# Antibody Fv design against a TIGR02450 family Trp-rich protein

A helical lysine, with arginines close by on either side, is the centerpiece of the binding site on this TIGR02450 family Trp-rich protein from Pseudomonadota. The site also includes several leucines, tryptophans and glutamates.

Target sequence: MDAMTTKPAPVPRLSPRKLRLSKWTAVAPSNKEKHFLVVELVEPVREGGVVEEIVLEAVHSRRRQTMPWRALTDAASWRQGWL

Starting Fv: VH: EVQLVESGGGLVQPGGSLRLSCAASGFDFSESIMNWVRQAPGKGLEWVGEIEKSTKRYTTHYAESVKGRFTISRDDSKNSLYLQMNSLKTEDTAVYYCARLVIFPGEFGFSSFFLDPWGQGTTVTVSS VL: DIVMTQTPLSLSVTPGQPASISCKSSQSLPVIVLYDDMNWVLQKPGQSPQRLIYEVSNLDSGVPDRFSGSGSGTDFTLKISRVEAEDVGVYYCMQDLDYNTFGQGTKLEIK

Folding the sequences together gives this model.
């Protein structure tokens, strides 16, 4: 309730460009796929749009998958870095 | 040797236009993200904008101070980067550098970015 | 855009003495950025800018260990433990969170 009536402070722009070549660890790995690399950002379809998806590559298998970059914020699934 | 060489600078009146070029050699230009940075006389460095590679559809991004007036383009077949500057203001007087963006994987997370190499710059003077 | 504010803008140092340069960014969110996106760049007279420090405190290859970086959040510092004549030039902080923007620069001169 208080948050809805408070003027927000300026928030930093989150830029998914920092995800490019970032390193990730699956919390519950399968098929020997523990370590991952963000190999690319998916360019938005609309002019002036924002990046919503990334291409994540498993280091061991080289398997790639396209997924929403916000899925990486799920700590039950992902840890930052190669741990 | 990796090199960037800017050209096309000169004297132009306020409201005028100018097109800068940057010739690249010694690296895979088509696979590189390219930037323009400027330095006004006696002032610091100011990022101008960035252009992605072809697999990213040459998406461009600009500093607020130049948005709507400047356009970055590239021709990968000529290893060339361009800056079209329109509606020039005296505040646009600067040395203009092109630079390649280098992306390093971060040790524990997000990537690191820096600009390397830089050209030697080309001078743009906007005055009446 | 993220605004980078450097102090001082000019610094005159006797050789062998320490120097310290401060940089403040307009924004930082630790949850979104796990590593501070602060870099230090030196532009020596007549040369292109060269990176000194990345990710706040990591020295780039070939940078002497008399240089050090520190800070977090919005406040960052570059220190030179013993200034040498080769250190003259303009020092910039540079953020790489939202493209690449620079502070105003700090000119280091030998007195």
């Amino acid at each position: 309730m208080d948050a809805m009536t408070t003027k927000p402070a300026p928030v930093p722009r989150l830029s998914p460009r920092k995800l490019r070549l970032s390193k990730w660890t699956a919390v519950a790995p399968s098929n020997k796929e523990k370590h991952f690399l963000v190999v690319e950002l998916v360019e938005p379809v609309r002019e002036g749009g924002v990046v919503e998806e990334i291409v994540l590559e498993a280091v061991h298998s080289r398997r790639r998958q396209t997924m929403p970059w916000r899925a990486l914020t799920d700590a039950a699934s992902w840890r930052q870095g190669w741990l | 040797e990796v090199q960037l060489v800017e050209s096309g600078g000169g004297l132009v009146q306020p409201g005028g236009s100018l097109r800068l070029s940057c010739a690249a050699s010694g690296f895979d230009f088509s696979e590189s993200i390219m930037n323009w940075v400027r330095q006004a006389p006696g002032k610091g460095l100011e990022w101008v904008g960035e252009i992605e590679k072809s697999t990213k559809r040459y998406t461009t991004h600009y500093a607020e101070s130049v948005k709507g007036r400047f356009t970055i383009s590239r021709d990968d077949s000529k290893n060339s980067l361009y800056l079209q500057m329109n509606s020039l203001k005296t505040e646009d007087t600067a040395v203009y550098y092109c630079a390649r963006l280098v992306i390093f994987p971060g040790e524990f997370g997000f990537s690191s970015f820096f600009l390397d190499p830089w050209g030697q710059g080309t001078t743009v003077t906007v005055s009446s | 855009d993220i605004v980078m504010t450097q102090t001082p803008l000019s610094l005159s140092v006797t050789p062998g003495q320490p120097a310290s340069i401060s940089c403040k960014s307009s924004q930082s969110l630790p949850v979104i950025v796990l590593y501070d996106d602060m870099n230090w760049v030196l532009q020596k007279p007549g040369q292109s800018p060269q990176r000194l420090i990345y990710e706040v405190s990591n020295l780039d290859s070939g940078v002497p260990d008399r240089f050090s970086g520190s800070g977090s959040g919005t406040d960052f510092t570059l220190k030179i433990s013993r200034v040498e004549a080769e250190d003259v030039g303009v020092y910039y902080c540079m953020q790489d969170l939202d493209y690449n923007t620079f502070g105003q620069g700090t000119k280091l001169e030998i007195k």

All structures and binding effects here come from computed models of the complex, not from measurements. Numbering is sequential along each chain.

At the start, target Lys18 forms salt bridges with light-chain Asp37 and Asp96, while target Arg17 and Arg20 pair with heavy-chain Glu50 and Glu52, respectively. CDR-H3 lies along target Arg17 to Leu21. Each candidate is made from the best design so far, the incumbent, and compared with it.

1. Heavy-chain L101I and F110Y with light-chain L29F are predicted to be neutral. Heavy-chain Phe110 packs against target Lys18, Leu19, Trp24 and Gln80. Tyrosine keeps the first two and trades the others for target Leu14 and a hydrogen bond to the Arg13 backbone, possibly an even exchange. Heavy-chain residue 101 still only grazes the target, and light-chain residue 29 makes no lasting contact. The incumbent stays.

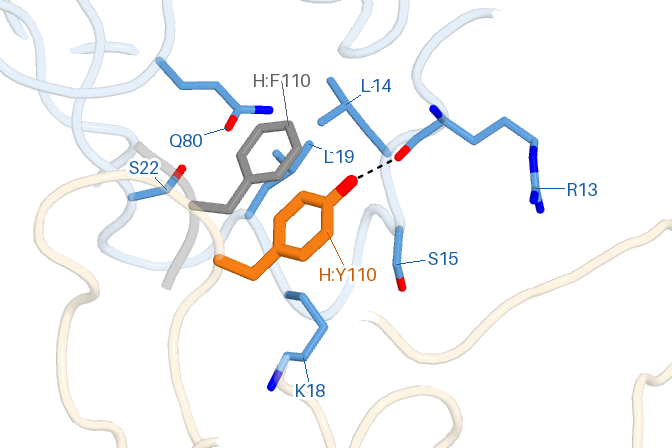
Heavy-chain F110Y near target Arg13, Leu14, Lys18 and Leu19, with the old side chain gray, the new one orange and target residues blue. The close-ups each come from a single predicted structure, whose polar contacts are dashed; some don't hold up in repeat predictions, and the text doesn't count them.

2. Heavy-chain S111I with light-chain Q27V is expected to hurt, and is dropped. Heavy-chain Ser111 hydrogen-bonds to target Lys18 through its backbone and to the target Arg20 backbone through its hydroxyl, whereas light-chain Gln27 has no steady partner. The candidate cannot be placed reliably, but a bulky isoleucine with no hydroxyl plausibly disrupts that close fit.

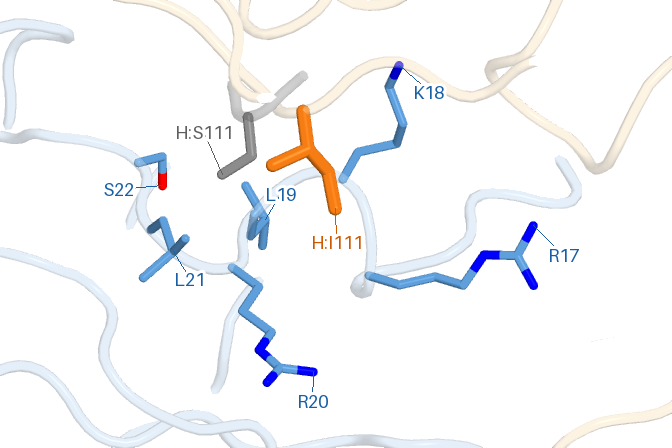
Heavy-chain S111I beside target Lys18, Leu19 and Arg20.

3. Heavy-chain L101D and G109E are predicted to destabilize the complex. Leu101 only brushes target Arg17, and Gly109 skims target Ser22, Lys23, Gln80 and Gly81. These slight contacts explain little, and the new binding geometry is uncertain. Two added carboxylates, or the loss of a flexible glycine, may distort CDR-H3. Neither mutation is kept.

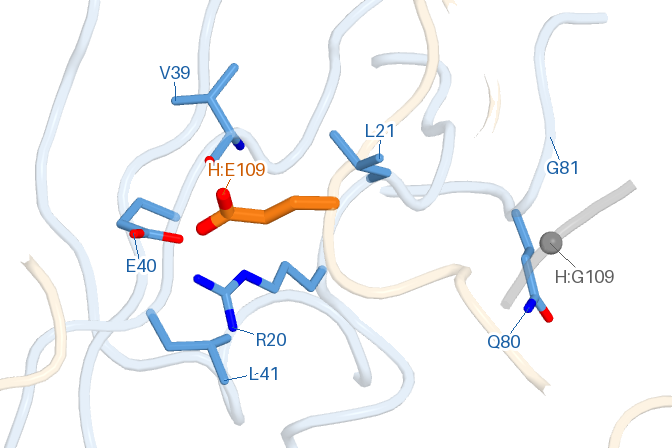
Heavy-chain G109E laid onto the earlier pose, with target Arg20, Leu21, Gln80 and Gly81.

4. Heavy-chain K56N and light-chain L97F leave predicted stability about the same, so the incumbent stands. Asparagine keeps the lysine's hydrogen bond to the target Leu41 backbone but loses its packing and its salt bridge to target Glu43. The phenylalanine rests on target Arg13 and Ser15 and makes a backbone hydrogen bond to Ser15, where leucine had only glancing contact. Gain and loss may cancel.

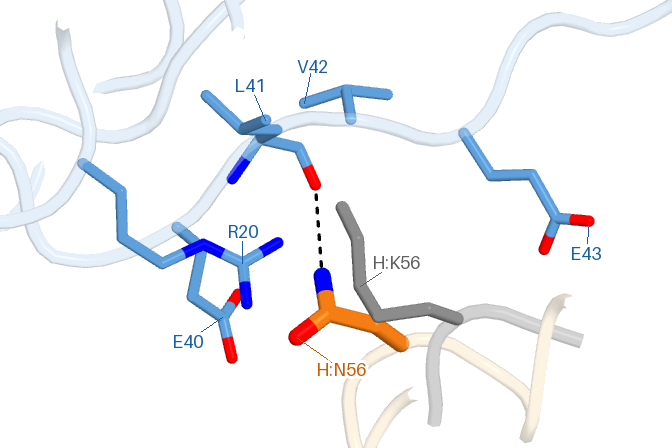
Heavy-chain K56N near target Glu40, Leu41 and Glu43.

5. Heavy-chain I103D and F110R with light-chain Y35N are predicted to be deleterious, and are discarded. Heavy-chain Ile103 covers target Arg20 and Leu21, and heavy-chain Phe110 covers a patch including target Leu19 and Trp24. Light-chain Tyr35 has no stable contact. No dependable arrangement emerges, probably because charged groups replace hydrophobic packing poorly, even with a target arginine near the new aspartate.

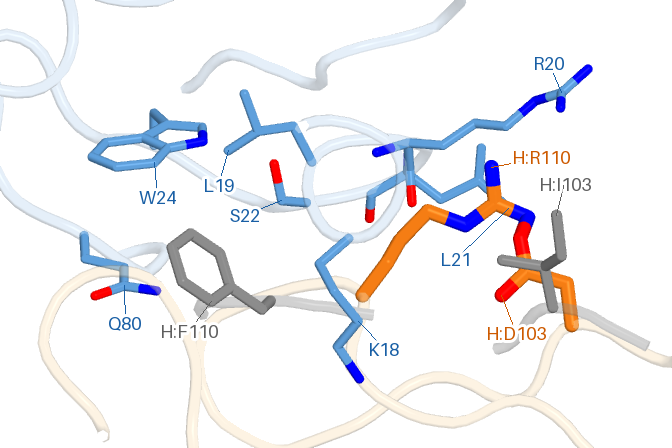
Heavy-chain F110R and I103D laid onto the earlier pose, with target Lys18, Arg20, Leu21 and Trp24.

6. Heavy-chain F113Q and light-chain Y99Q are expected to hurt. Both original rings lie against target Arg17, and the phenylalanine also meets target Lys18. Aromatic faces suit arginine's flat guanidinium group and the long carbon stems of basic residues. Glutamine likely offers less of this support, although the model is too uncertain to show its contacts. Both rings are retained.

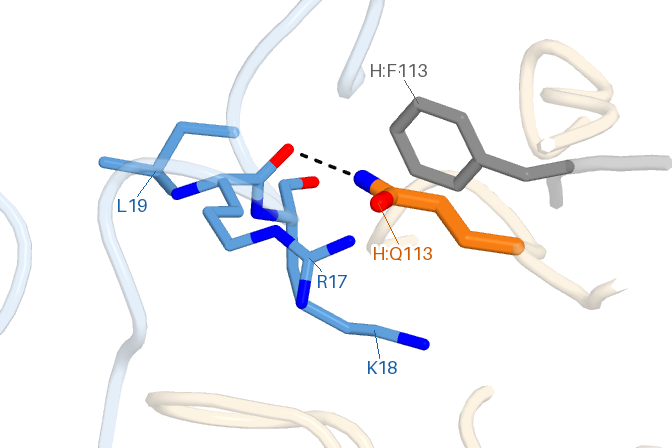
Heavy-chain F113Q beside target Arg17, Lys18 and Leu19.

7. Heavy-chain G106P with light-chain V31D and V33F is predicted to stabilize the complex. Neither valine engages the target steadily. Light-chain Phe33 now reaches the hydrophobic cluster of target Leu19, Trp24 and Leu72, while light-chain Asp31 and heavy-chain Pro106 make only marginal contact. Light-chain Gln27 and Asp96 also gain hydrogen bonds to target Arg13 and Arg17, respectively. The ring's packing is a plausible contributor, though its effect is not isolated. All three mutations carry forward.

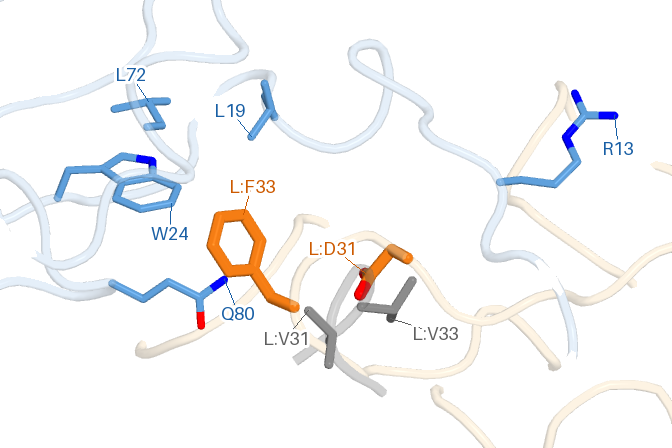
Light-chain V33F and V31D with target Arg13, Leu19, Trp24 and Leu72.

8. Heavy-chain I33L with light-chain F33D and D98A is predicted to be deleterious, and is set aside. It swaps the ring on target Leu19, Trp24 and Leu72 for a carboxylate, which is costly to bury, and removes the light-chain Asp98 salt bridge to target Arg13. Heavy-chain Ile33 merely grazes target Arg20. Either light-chain loss could matter, but the new contacts are unresolved.

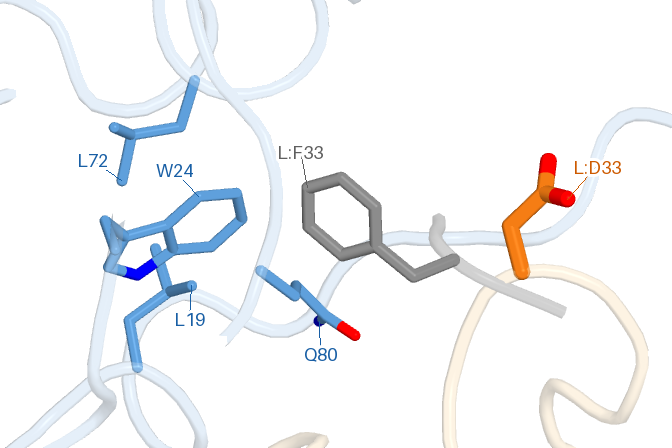
Light-chain F33D near target Leu19, Trp24 and Leu72.

9. Heavy-chain F110L and light-chain L97F are expected to help, and both enter the incumbent. Heavy-chain Leu110 keeps target Lys18 but gives up Leu19. Light-chain Phe97 adds target Leu14 to the Arg13 and Ser15 contacts that leucine makes by this stage. Light-chain Ser28 and Ile32 gain backbone hydrogen bonds with target Arg13, and that isoleucine also reaches target Thr73. The light chain appears to settle more closely against this target loop.

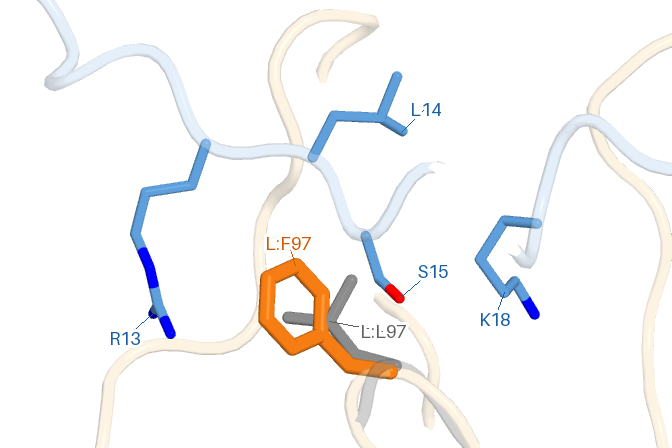
Light-chain L97F beside target Arg13, Leu14 and Ser15.

10. Heavy-chain G109E with light-chain P30D and F33T is predicted to destabilize the complex greatly. In the incumbent, light-chain Phe33 spans target Leu14, Trp24, Leu72 and Thr73, the heavy-chain Gly109 backbone bonds to target Gln80, and light-chain Pro30 brushes target Arg13. The candidate has no trustworthy placement and is rejected. Threonine is probably too small for the patch, and glutamate may not fit where glycine does.

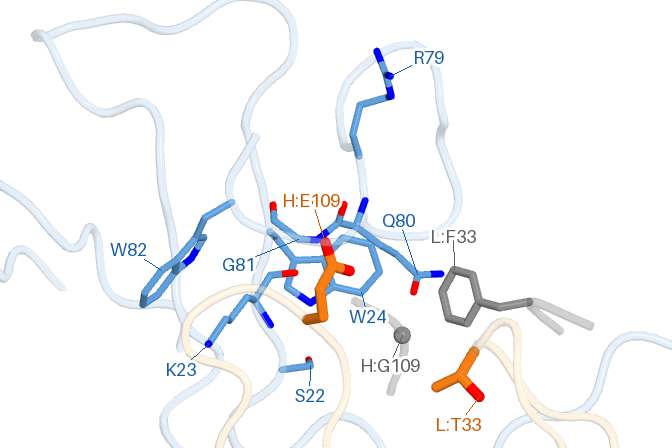
Light-chain F33T and heavy-chain G109E laid onto the earlier pose, with target Trp24, Gln80 and Gly81.

11. Light-chain S28P, D37R and Y99K are expected to hurt badly, and none is kept. Proline lacks the amide hydrogen that Ser28 may use in its backbone bond to target Arg13. Arginine replaces a salt-bridge partner of target Lys18, and lysine replaces the ring on target Arg17. The resulting geometry is unclear, but repulsion from this basic helix is a reasonable inference.

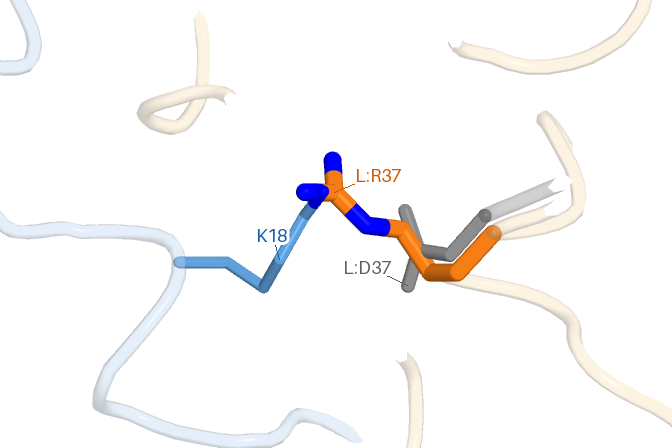
Light-chain D37R laid onto the earlier pose, with target Lys18.

12. Heavy-chain R57W, S111N and S112N are predicted to be strongly deleterious. Arg57 packs against target Val45 and bonds to its backbone, Ser111 holds target Lys18 and Arg20, and Ser112 scarcely meets the target. The new contacts cannot be assigned. Together with S111I, this suggests that heavy-chain position 111 has little room for a larger residue, polar or not. The incumbent is unchanged.

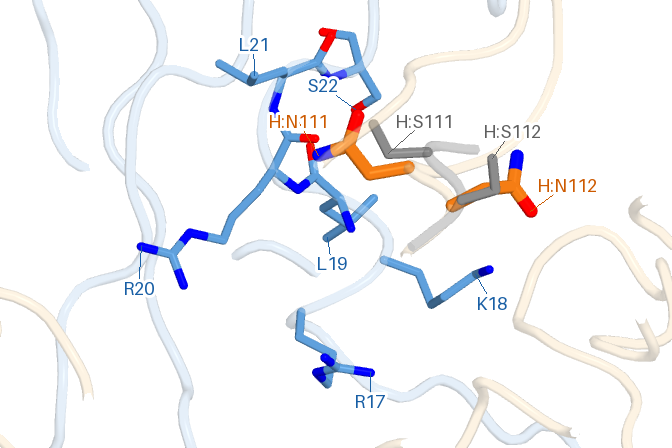
Heavy-chain S111N and S112N laid onto the earlier pose, with target Lys18, Leu19 and Arg20.

13. Heavy-chain L110D and light-chain D31L bring a large predicted destabilization and are dropped. The leucine packs against target Lys18, and the original aspartate against target Leu14. Acid beside lysine and leucine beside leucine look like natural pairings, yet no convincing complex results. Heavy-chain position 110 may need a nonpolar surface, or light-chain Asp31 may support the shape of its loop.

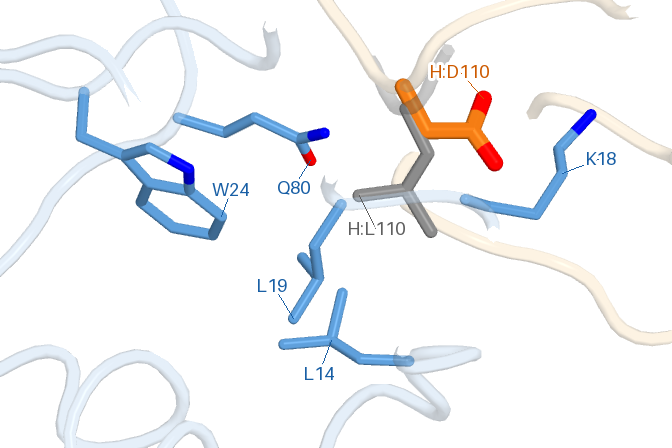
Heavy-chain L110D near target Leu14, Lys18, Leu19 and Trp24.

14. Light-chain F33H and D37Y are expected to hurt severely. Histidine is smaller and more polar than the phenylalanine lying on target Leu14, Trp24, Leu72 and Thr73, and tyrosine cannot reproduce the aspartate's salt bridge to target Lys18. Two anchors are probably weakened at once, though the model gives no reliable view of either. The incumbent remains.

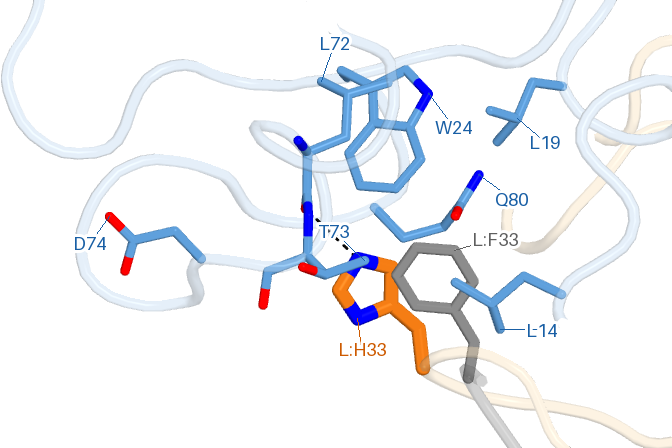
Light-chain F33H with target Leu14, Trp24, Leu72 and Thr73.

15. Heavy-chain R57W with light-chain F33M is predicted to be deleterious, and is not adopted. Tryptophan loses the arginine's hold on target Val45, and methionine makes no lasting contact with the patch around target Trp24. Backbone hydrogen bonds to target Gln80 and Arg13 also disappear, as does packing on target Pro12. Hydrophobicity alone may be insufficient at light-chain position 33, where a rigid ring seems to fit better.

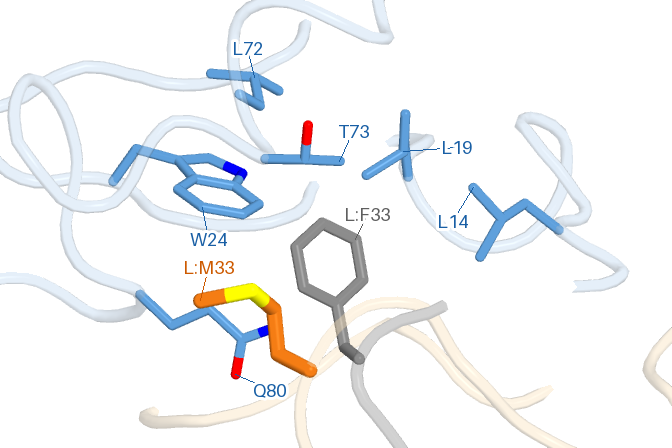
Light-chain F33M with target Leu14, Trp24, Leu72 and Thr73.

16. Light-chain P30L, V56A and N100F are predicted to be beneficial, and all three carry forward. The leucine only skims target Pro12 and Arg13, and the other two have no steady target partner. Light-chain Phe33 extends its packing to target Gln80, while heavy-chain Gly109 loses its bond to that residue. The contacts do not clearly explain the gain, which may reflect loop positioning.

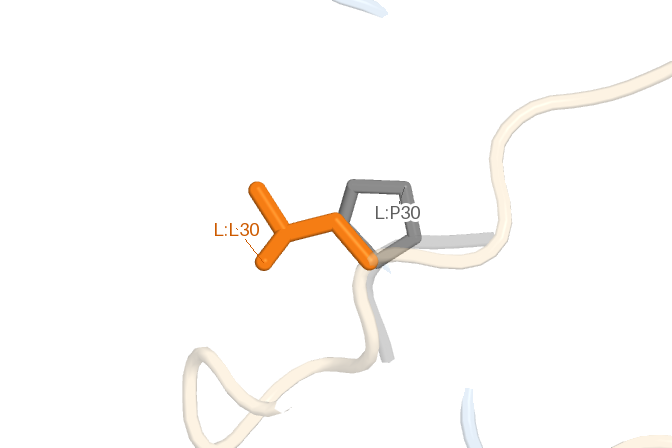
Light-chain P30L, with no target residue close enough to be drawn.

17. Heavy-chain E52W and K56N with light-chain F97D are predicted to be neutral. The heavy chain loses salt bridges to target Arg20, Glu40 and Glu43, but also sheds several close approaches between like charges, and its new tryptophan packs against target Leu41 and Val51. Light-chain Asp97 gives up packing on target Arg13 for extra hydrogen bonds to target Ser15. These exchanges appear to balance, and the incumbent stays.

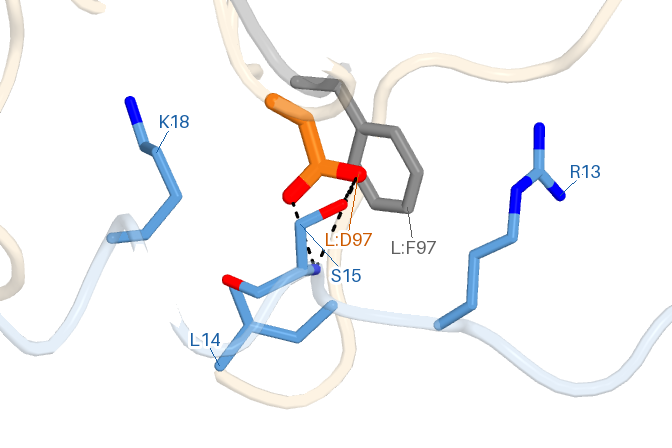
Light-chain F97D beside target Arg13, Leu14 and Ser15.

The best design overall is candidate 16, which carries heavy-chain G106P and F110L and light-chain P30L, V31D, V33F, V56A, L97F and N100F. It is predicted to form a far more stable complex than the starting Fv, with moderate confidence in the modelled interface.

Final Fv: VH: EVQLVESGGGLVQPGGSLRLSCAASGFDFSESIMNWVRQAPGKGLEWVGEIEKSTKRYTTHYAESVKGRFTISRDDSKNSLYLQMNSLKTEDTAVYYCARLVIFPPEFGLSSFFLDPWGQGTTVTVSS VL: DIVMTQTPLSLSVTPGQPASISCKSSQSLLDIFLYDDMNWVLQKPGQSPQRLIYEASNLDSGVPDRFSGSGSGTDFTLKISRVEAEDVGVYYCMQDFDYFTFGQGTKLEIK

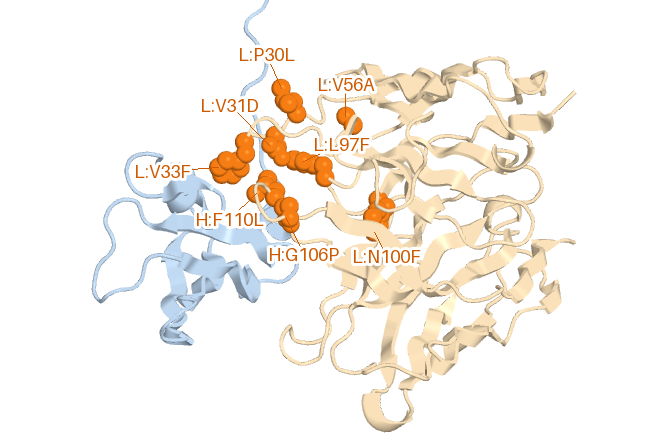
The whole final complex, with the target pale blue, the binder pale orange and side chains that differ from the start as orange spheres.

The predictions favor a binder that surrounds the target's basic helix with acids and nonpolar surfaces. Light-chain Asp37 and Asp96 pair with target Lys18, heavy-chain Phe113 and light-chain Tyr99 lie against target Arg17, and a small serine at heavy-chain position 111 bonds to the target backbone. Heavy-chain Ile103 and Pro105 cover target Leu21, while heavy-chain position 110 accepts leucine or an aromatic residue.

They also favor phenylalanine at light-chain position 33, on the hydrophobic patch around target Trp24, with light-chain Ile32 and Phe97 along the target loop from Pro12 to Ser15. Light-chain position 97 and heavy-chain positions 52 and 56 look more permissive, at least when changed together.

The models argue against positive charges facing target Arg17 and Lys18, charged residues at heavy-chain positions 103, 109 and 110, larger residues at heavy-chain position 111, and loss of the rings on target Arg17 or Trp24. Every candidate combines mutations, so these preferences at single positions remain inferences.